Our target is a bacterial HTH arsR-type domain-containing protein: MKTNHLESAKVFKAFCDETRLAILEMLQSGEKCACVLLEEVEVGQSTLSHHMKILLESGVISARKEGKWTYYSINEQGRKRALGLLQAITETPMLTGEADEKCCEKESVL

Our starting binder is an antibody Fv: VH: DVQLKQSGSSLVQPSQSLSVTCTVSGFSLTDYNVHWVRQSPGKGLEWLGVILDDGRTGYNAAFISRLSITKDNSKSQVFFKMNSLQARDTAIYYCARAGDSVYTRRLAAYWGQGTSVTVSS VL: DIQVTQTPSSLSASLGGKVTITCKTSQDIGLSLAWYQHKPGKGPRLLIHYAALLNPGIPSRFSGSGSGRDYSFSISNLEPEDIATYYCLQFDKSPTFGGGTKLEIK

The two are predicted to dock like this:
Amino acid sequence: MKTNHLESAKVFKAFCDETRLAILEMLQSGEKCACVLLEEVEVGQSTLSHHMKILLESGVISARKEGKWTYYSINEQGRKRALGLLQAITETPMLTGEADEKCCEKESVL
Amino acid sequence: DVQLKQSGSSLVQPSQSLSVTCTVSGFSLTDYNVHWVRQSPGKGLEWLGVILDDGRTGYNAAFISRLSITKDNSKSQVFFKMNSLQARDTAIYYCARAGDSVYTRRLAAYWGQGTSVTVSS
Amino acid sequence: DIQVTQTPSSLSASLGGKVTITCKTSQDIGLSLAWYQHKPGKGPRLLIHYAALLNPGIPSRFSGSGSGRDYSFSISNLEPEDIATYYCLQFDKSPTFGGGTKLEIK
């Protein structure tokens, strides 16, 4: 395995949950504090904290503290990285010559 | 620690062939693609082709009839051969390794010093 | 066959200033556009990939944007080391460089 996929998987994890998608949609209108998010998504505080940790680790959102409040926003550079990642990991090369790869004739164990 | 060292400059007569050897160190040719690019006075940079980590190749359509890229993984060498050179092929020829990340694995990122090729008229 | 039109072919600017170079492609390549710097006697240097993402180690005064068929590259706070020729590269299909832009600082 040539590429480290751990960091890439963290990026995609941001998008693989209905609640996290809803949070991202809410943030499209601008920065929001944790209390607003908690009210709108109708989950417990510990559940929201879990989702925000995943979103922060993915890089698609940023956090800032002001006094006792944490504010979340879309991270524009993180958004660009996620878009580029999706395109990069799904690209196919243009090739000439032959690459004679045969299908596996035996079933693999799942 | 990544290095690509190219064989030296050439003076080539028209219609003859060019051969350039790119000797690599600091990485395995089984793990990275290697590109060939030239810089000419008339056209600037031109992508010529690539040899993949698995040995498959891709060529610029304008060169495919006269270009061959091969490698020897055990010797850490990539071989570039172009036939039927003309004056317009006078250029600096580069080999270049692809980058390390998912974003750069298809892009030339680490470059050899270049091989100056002059086709005498 | 993807054609790449890079403009301008040359430009001149003052130290500390800003320049912008554009590339247009004959078909939609999404984000598969890179920017390279090339100085005489050296191999090209990858600056930006996927239209807007800085390669590691590249100063933030370099930036890129665009998608589809239209792309821009900018250098702000120009420094003497920025004297070079700049190329875009589409790499959605068989890679194609733009014609290049020679940057001089007056």
């Amino acid at each position: 395995m040539k590429t480290n996929h751990l960091e890439s998987a963290k990026v995609f994890k941001a998008f693989c949950d209905e609640t996290r998608l809803a949070i991202l949609e809410m943030l499209q209108s601008g920065e929001k504090c944790a209390c607003v998010l908690l009210e709108e998504v109708e989950v417990g505080q510990s559940t929201l904290s879990h989702h925000m940790k995943i979103l922060l680790e993915s890089g698609v959102i940023s956090a800032r503290k002001e006094g006792k409040w944490t504010y979340y926003s879309i991270n524009e550079q993180g958004r660009k990285r996620a878009l580029g990642l999706l395109q990069a990991i799904t690209e196919t090369p243009m090739l000439t010559g032959e690459a004679d790869e045969k299908c596996c004739e035996k079933e693999s164990v799942l | 620690d990544v290095q690509l060292k190219q064989s030296g400059s050439s003076l080539v007569q028209p219609s003859q062939s060019l051969s350039v050897t790119c000797t690599v160190s600091g990485f395995s040719l089984t793990d990275y693609n290697v590109h060939w690019v030239r810089q000419s006075p008339g056209k600037g940079l031109e992508w010529l082709g690539v040899i993949l980590d698995d040995g498959r190749t891709g060529y610029n359509a304008a060169f495919i009839s006269r270009l061959s890229i091969t490698k020897d993984n055990s010797k850490s060498q990539v071989f570039f051969k172009m036939n039927s050179l003309q004056a317009r092929d006078t250029a600096i020829y580069y080999c270049a390794r692809a980058g390390d990340s998912v974003y750069t694995r298809r892009l030339a990122a680490y470059w050899g010093q270049g091989t100056s090729v002059t086709v005498s008229s | 066959d993807i054609q790449v039109t890079q403009t301008p072919s040359s430009l001149s600017a003052s130290l500390g200033g800003k320049v912008t170079i554009t590339c247009k492609t004959s078909q939609d390549i999404g984000l598969s556009l890179a920017w390279y710097q090339h100085k005489p006697g050296k191999g090209p240097r990858l600056l930006i990939h996927y239209a807007a993402l800085l390669n590691p180690g590249i100063p933030s005064r370099f930036s890129g944007s665009g998608s589809g068929r239209d792309y821009s590259f900018s250098i702000s706070n120009l420094e003497p080391e920025d004297i070079a020729t700049y190329y875009c590269l589409q790499f959605d299909k068989s890679p194609t460089f733009g014609g290049g832009t020679k940057l001089e600082i007056k």

The site spans the target's helix from Lys80 to Ile89, the following loop, and the N-terminus. Numbering is sequential along each chain, and residues without a heavy-chain or light-chain label are the target's. Every structure and binding effect here is computed, not measured.

Round one combines heavy-chain T57H with light-chain F91H and P95A. Provided these are present, the binder's hold is predicted to tighten. Light-chain His91 hydrogen-bonds to Glu91, which the phenylalanine only grazed, and joins light-chain Ala95 against Met94. Heavy-chain His57 keeps the backbone bond to Thr96. A polar partner plausibly suits Glu91, though no mutation is tested alone. This becomes our baseline.

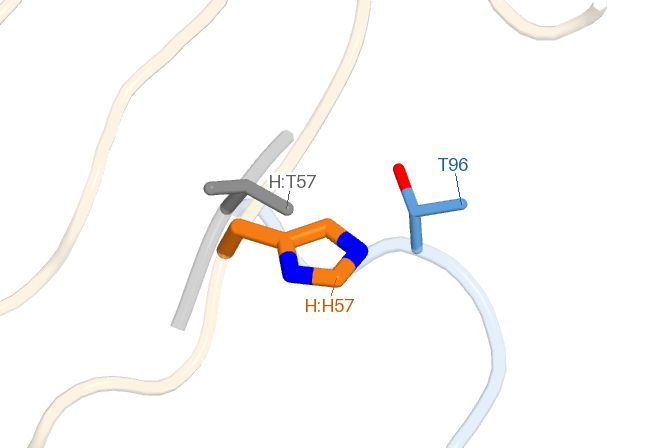
Heavy-chain T57H beside Thr96, with the old side chain gray, the new one orange and the target blue. Each close-up shows one of several predicted models, with close polar atoms joined by dashes; the text goes by what most predictions agree on, which may be fewer bonds.

The short version for round two, heavy-chain D100N and R106F with light-chain D92Q and A95L: likely worse binding. Heavy-chain Arg106 forms a salt bridge with Glu91 and a hydrogen bond to the Thr92 backbone. Phenylalanine trades both for contact with Pro93 and Leu95, probably a poor exchange. Light-chain Leu95 also loses Met94.

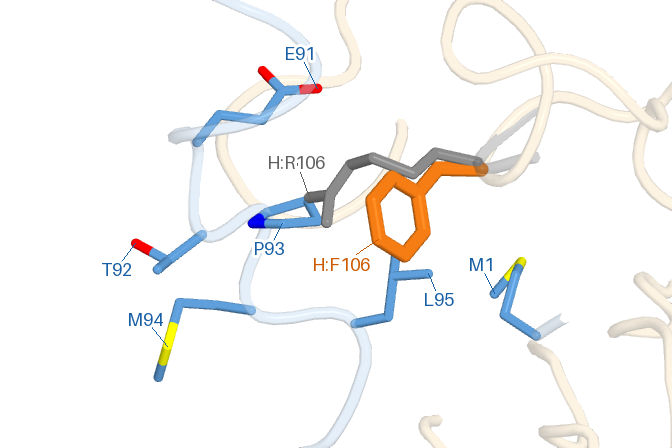
Heavy-chain R106F with the target's Glu91 through Leu95.

Round three's variant, heavy-chain S101L with light-chain I29T and G30A, shows poorer predicted binding. Both light-chain positions still only brush Gln87, while heavy-chain Leu101 loses a faint contact with Thr3. Neighboring light-chain Leu31 stops packing against Gln87, so the cost may be indirect.

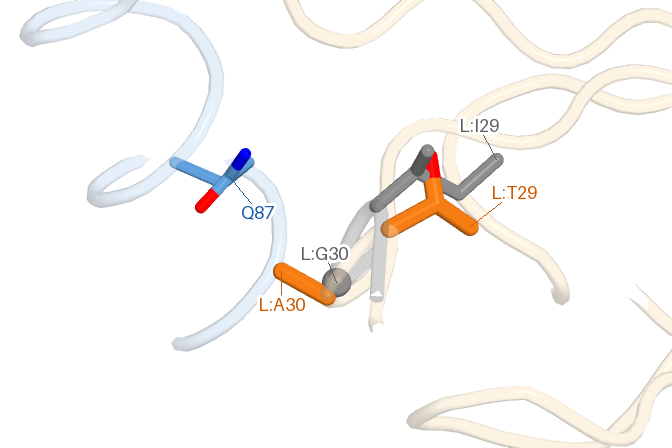
Light-chain I29T and G30A beside Gln87.

Round four's mutant carries heavy-chain D53I and R105P with light-chain Y50R and H91F; computed binding is diminished. Light-chain Tyr50 lies along the helix and hydrogen-bonds to Glu91. Arginine offers a salt bridge instead but covers less helix. The hydrogen bonds from light-chain His91 to Glu91 and heavy-chain Arg105 to Thr3 also disappear.

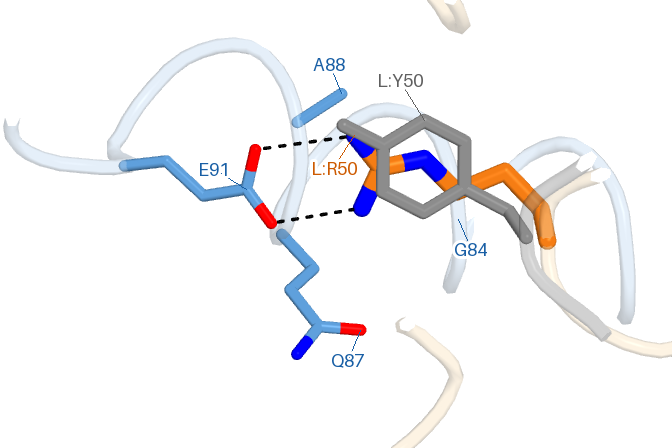
Light-chain Y50R with Gly84, Gln87, Ala88 and Glu91.

With round five's heavy-chain N33Y and light-chain K93G in place, the hold is expected to stay about the same. Heavy-chain position 33 makes no lasting contact either way, and light-chain Gly93 skims the loop as lysine did. The baseline stays.

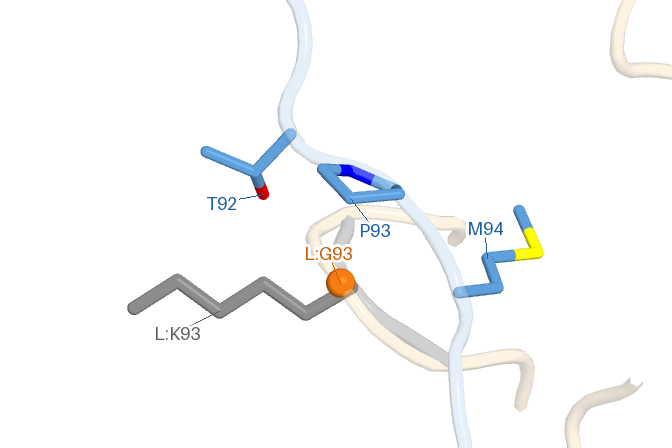
Light-chain K93G beside Thr92, Pro93 and Met94.

In brief for round six, heavy-chain H57T with light-chain D92H: likely no change. The bond to Thr96 uses backbone atoms and survives the swap. Light-chain His92 removes a negative charge near Glu91, yet the pair brings no evident gain and is not kept.

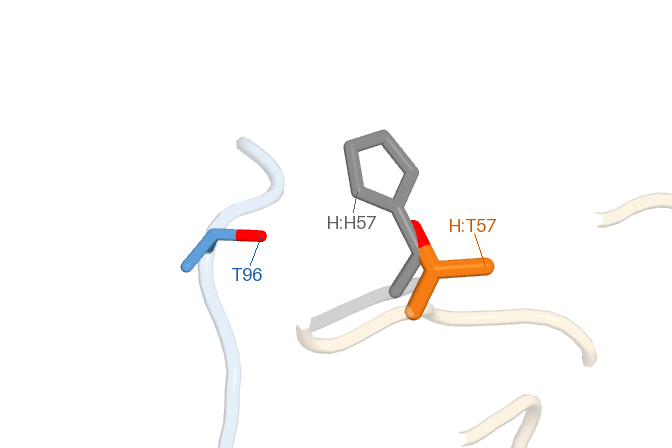
Heavy-chain H57T beside Thr96.

Round seven's variant, heavy-chain L52K, R56Y, H57S and S101I, shows far poorer modelled binding. Heavy-chain Leu52 and Arg56 both rest on Leu95; the new lysine finds no stable partner, and the tyrosine sits on Ala99. Heavy-chain Ser57 loses the backbone bond to Thr96. The grip on this loop seems to unravel.

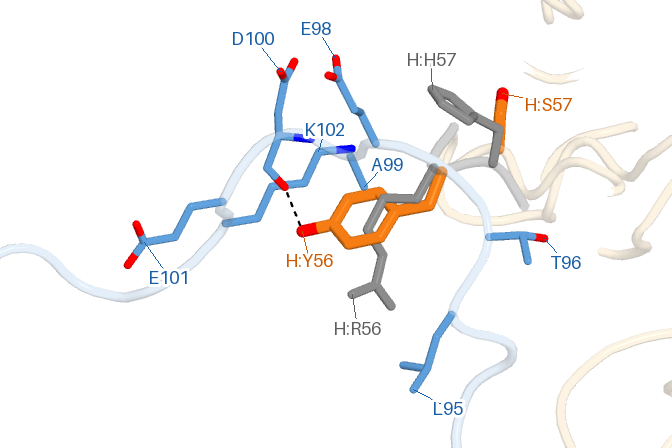
Heavy-chain R56Y and H57S with Leu95, Thr96 and Ala99.

Round eight's mutant is light-chain L53N with D92Y; predicted binding is preserved. Light-chain Leu53 leans on Lys80 and Arg81, whereas asparagine hydrogen-bonds to their backbones and still contacts Arg81, perhaps an even trade. Light-chain Tyr92 hardly reaches Glu91. We keep round one's baseline.

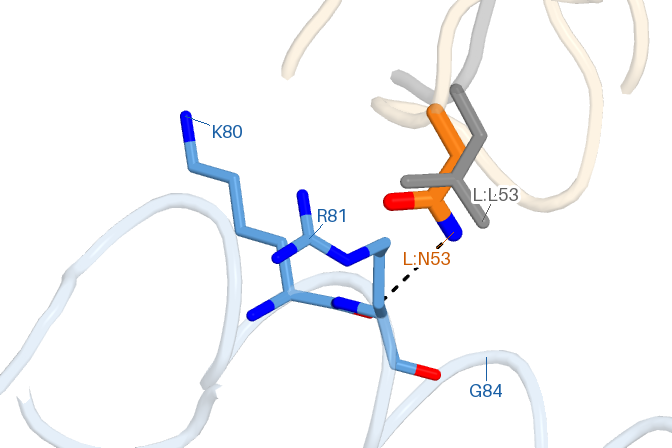
Light-chain L53N with Lys80, Arg81 and Gly84.

Round nine brings heavy-chain N33Y and R105N with light-chain K93G and S94T. Given these, the hold is predicted to tighten. Heavy-chain Tyr33 now meets Met1 and Met94, and heavy-chain Asn105 keeps the Thr3 hydrogen bond while adding Met1. Heavy-chain His35 and Arg106 close around Met94 as light-chain Ala95 leaves it.

Two of these mutations were neutral together in round five, so the gain appears to need at least one of the others. Perhaps the shorter side chain at heavy-chain position 105 lets the hydrophobic methionines settle in. All four enter the baseline.

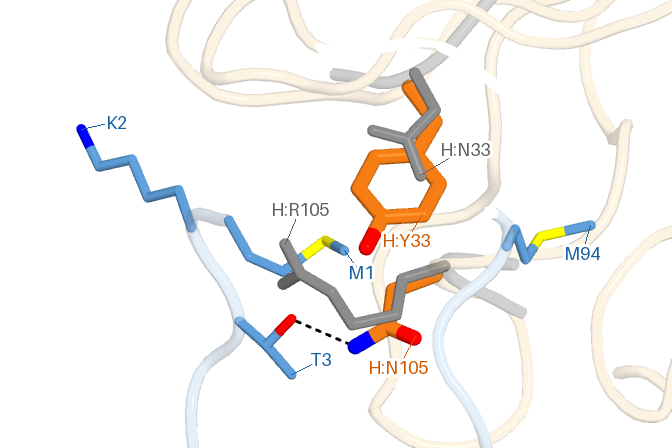
Heavy-chain R105N and N33Y with Met1, Lys2, Thr3 and Met94.

The short version for round ten, heavy-chain T30S, Y33D, V102I and Y103L: likely much worse binding. Heavy-chain Asp33, small and charged, loses both methionines, and heavy-chain Leu103 lacks the hydroxyl to bond with the Arg81 backbone. Heavy-chain Ile102 reaches more of the target than valine did, apparently without compensating.

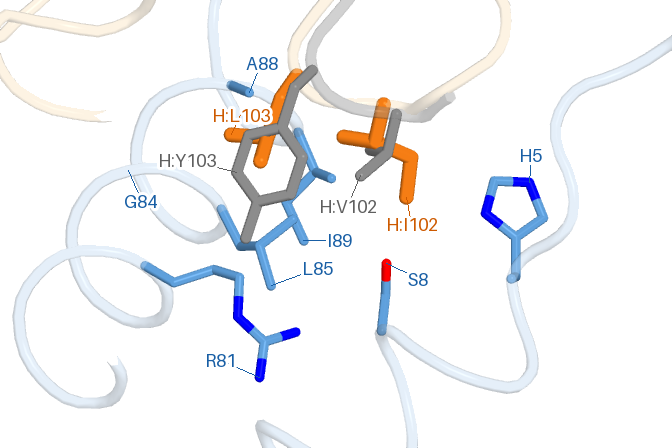
Heavy-chain V102I and Y103L with Arg81, Gly84, Leu85 and Ile89.

Round eleven's variant, heavy-chain Y33I with light-chain L31H, shows weaker computed binding. Heavy-chain Ile33 keeps Met1 but loses Met94. Light-chain His31 retains the backbone hydrogen bond to Gln87 but gives up leucine's packing against Leu83 and Gln87. Either loss of nonpolar contact could matter.

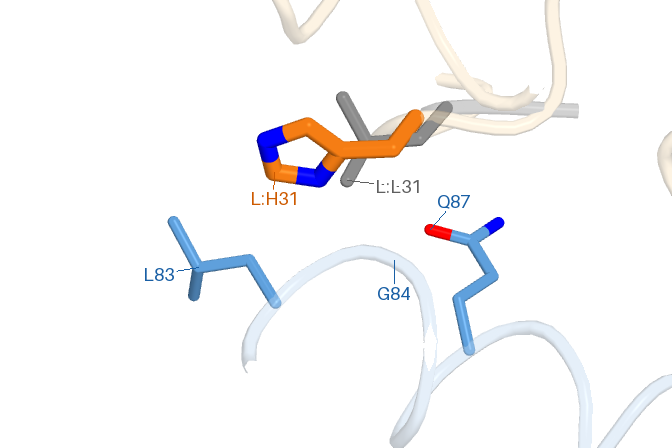
Light-chain L31H with Leu83, Gly84 and Gln87.

Round twelve's mutant has heavy-chain D31W and H57Y with light-chain L53H and D92Y; expected binding is diminished. The heavy-chain replacements keep their respective contacts with Lys2 and Thr96. However, light-chain His53 loses Lys80, light-chain Tyr92 touches Thr92 without aspartate's hydrogen bond, and heavy-chain Arg56 loses a salt bridge to Glu101.

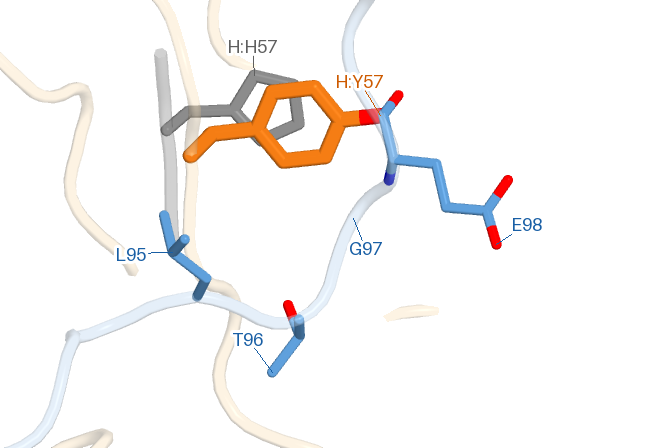
Heavy-chain H57Y with the target's Leu95 through Glu98.

Once round thirteen's heavy-chain Y59G and light-chain L53F are present, the hold is predicted to loosen sharply. Local contacts do not explain this: heavy-chain Gly59 still bonds to Thr96, and light-chain Phe53 even adds Gly84. Glycine may make the backbone too flexible, and polar links to Thr92 and Glu101 vanish elsewhere.

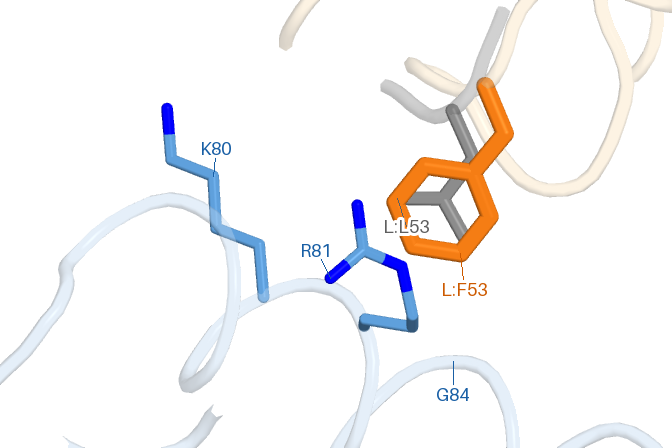
Light-chain L53F with Lys80, Arg81 and Gly84.

In brief for round fourteen, heavy-chain V102I and R106H: likely far worse binding. Isoleucine keeps valine's contacts with Leu85 and Ile89, so suspicion falls on the histidine. Shorter than arginine and mostly uncharged, it forfeits the Glu91 salt bridge, the Thr92 hydrogen bond and the packing against Met94.

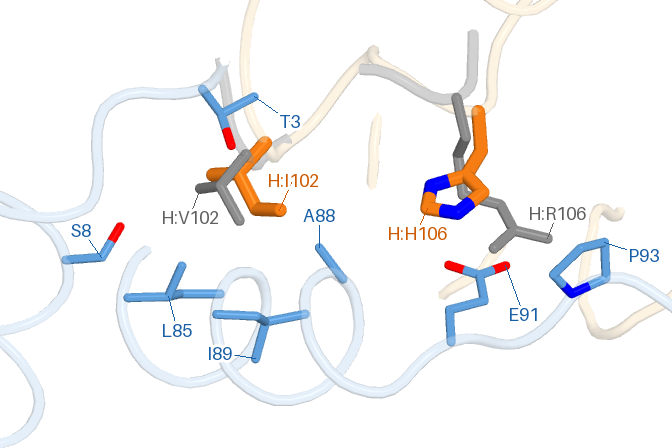
Heavy-chain V102I and R106H with Leu85, Ala88, Ile89 and Glu91.

Round fifteen's variant, heavy-chain L52Q, D54M, D100S and S101Y, shows poorer predicted binding. Heavy-chain Gln52 swaps hydrophobic contact with Leu95 for a hydrogen bond to the Met94 backbone, while heavy-chain Met54 removes a like charge near Glu101. As in round seven, uncovering Leu95 may be costly.

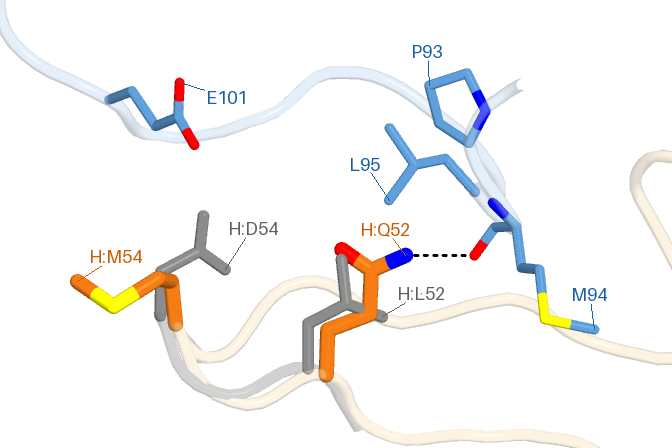
Heavy-chain L52Q and D54M with Pro93, Met94, Leu95 and Glu101.

Round sixteen's mutant pairs heavy-chain H57T with light-chain D92S; modelled binding is enhanced. The Thr96 backbone bond persists. Light-chain Ser92 makes no lasting contact, shedding both aspartate's hydrogen bond to Thr92 and its charge near Glu91. Less repulsion may help, but histidine and tyrosine also removed that charge without a gain, so small size or the accompanying mutations may matter too. This becomes the baseline.

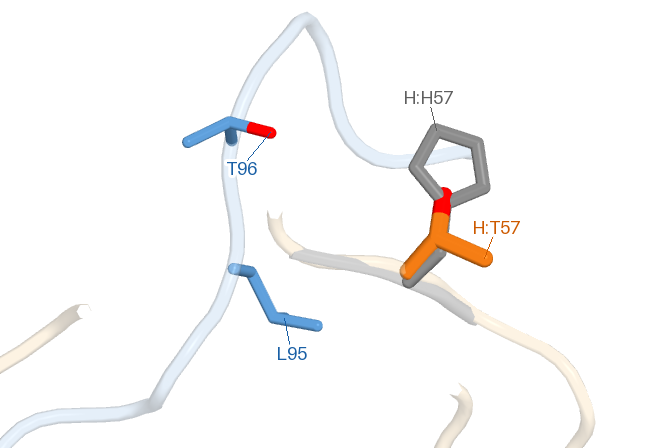
Heavy-chain H57T beside Leu95 and Thr96.

With round seventeen's heavy-chain H35R and D53A plus light-chain L31V and G93L, the hold is expected to loosen greatly. Heavy-chain Arg35 loses histidine's contact with Met94, and heavy-chain Tyr33 lets go of it too, while light-chain Val31 keeps leucine's contacts. A long, charged side chain probably fits poorly around that methionine.

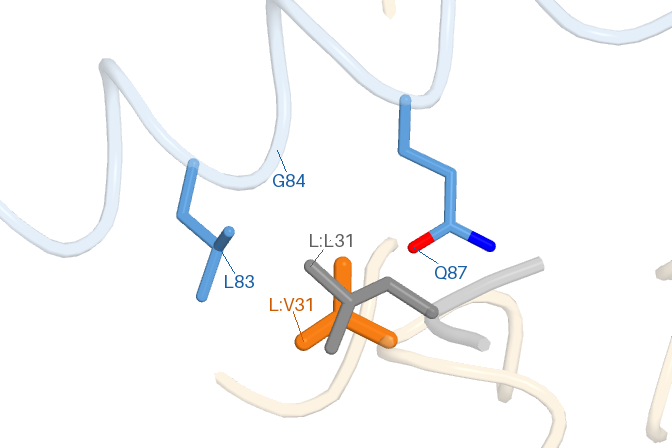
Light-chain L31V with Leu83, Gly84 and Gln87.

The best design is therefore round sixteen's, with a confidently modelled interface and far better predicted binding than the start. It carries heavy-chain N33Y and R105N with light-chain F91H, D92S, K93G, S94T and P95A: VH: DVQLKQSGSSLVQPSQSLSVTCTVSGFSLTDYYVHWVRQSPGKGLEWLGVILDDGRTGYNAAFISRLSITKDNSKSQVFFKMNSLQARDTAIYYCARAGDSVYTNRLAAYWGQGTSVTVSS VL: DIQVTQTPSSLSASLGGKVTITCKTSQDIGLSLAWYQHKPGKGPRLLIHYAALLNPGIPSRFSGSGSGRDYSFSISNLEPEDIATYYCLQHSGTATFGGGTKLEIK

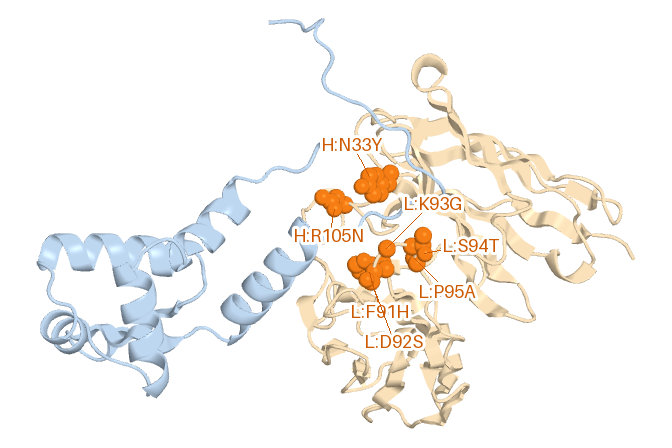
The final complex, with the target pale blue, the binder pale orange and side chains that differ from the start as orange spheres.

So what does this target want? Mutations came in groups, so individual preferences are inferences. The predictions favor surrounding Glu91 with a positive charge from heavy-chain Arg106 and hydrogen bonds from light-chain Ser32, Tyr50 and His91, with a small neutral residue at light-chain position 92. They favor rings against Met94, from heavy-chain Tyr33 and His35, and hydrophobic heavy-chain Leu52 against Leu95.

Along the helix, they favor nonpolar packing from heavy-chain Val102 and Tyr103 and light-chain Leu31 and Leu53, though asparagine appears tolerated at the last. Heavy-chain Asn105 supplies a polar partner for Thr3, and heavy-chain positions 57 and 59 hold Thr96 through their backbones.

The predictions argue against replacing heavy-chain Arg106, putting charges at heavy-chain positions 33, 35 or 52, or cutting heavy-chain Tyr59 down to glycine.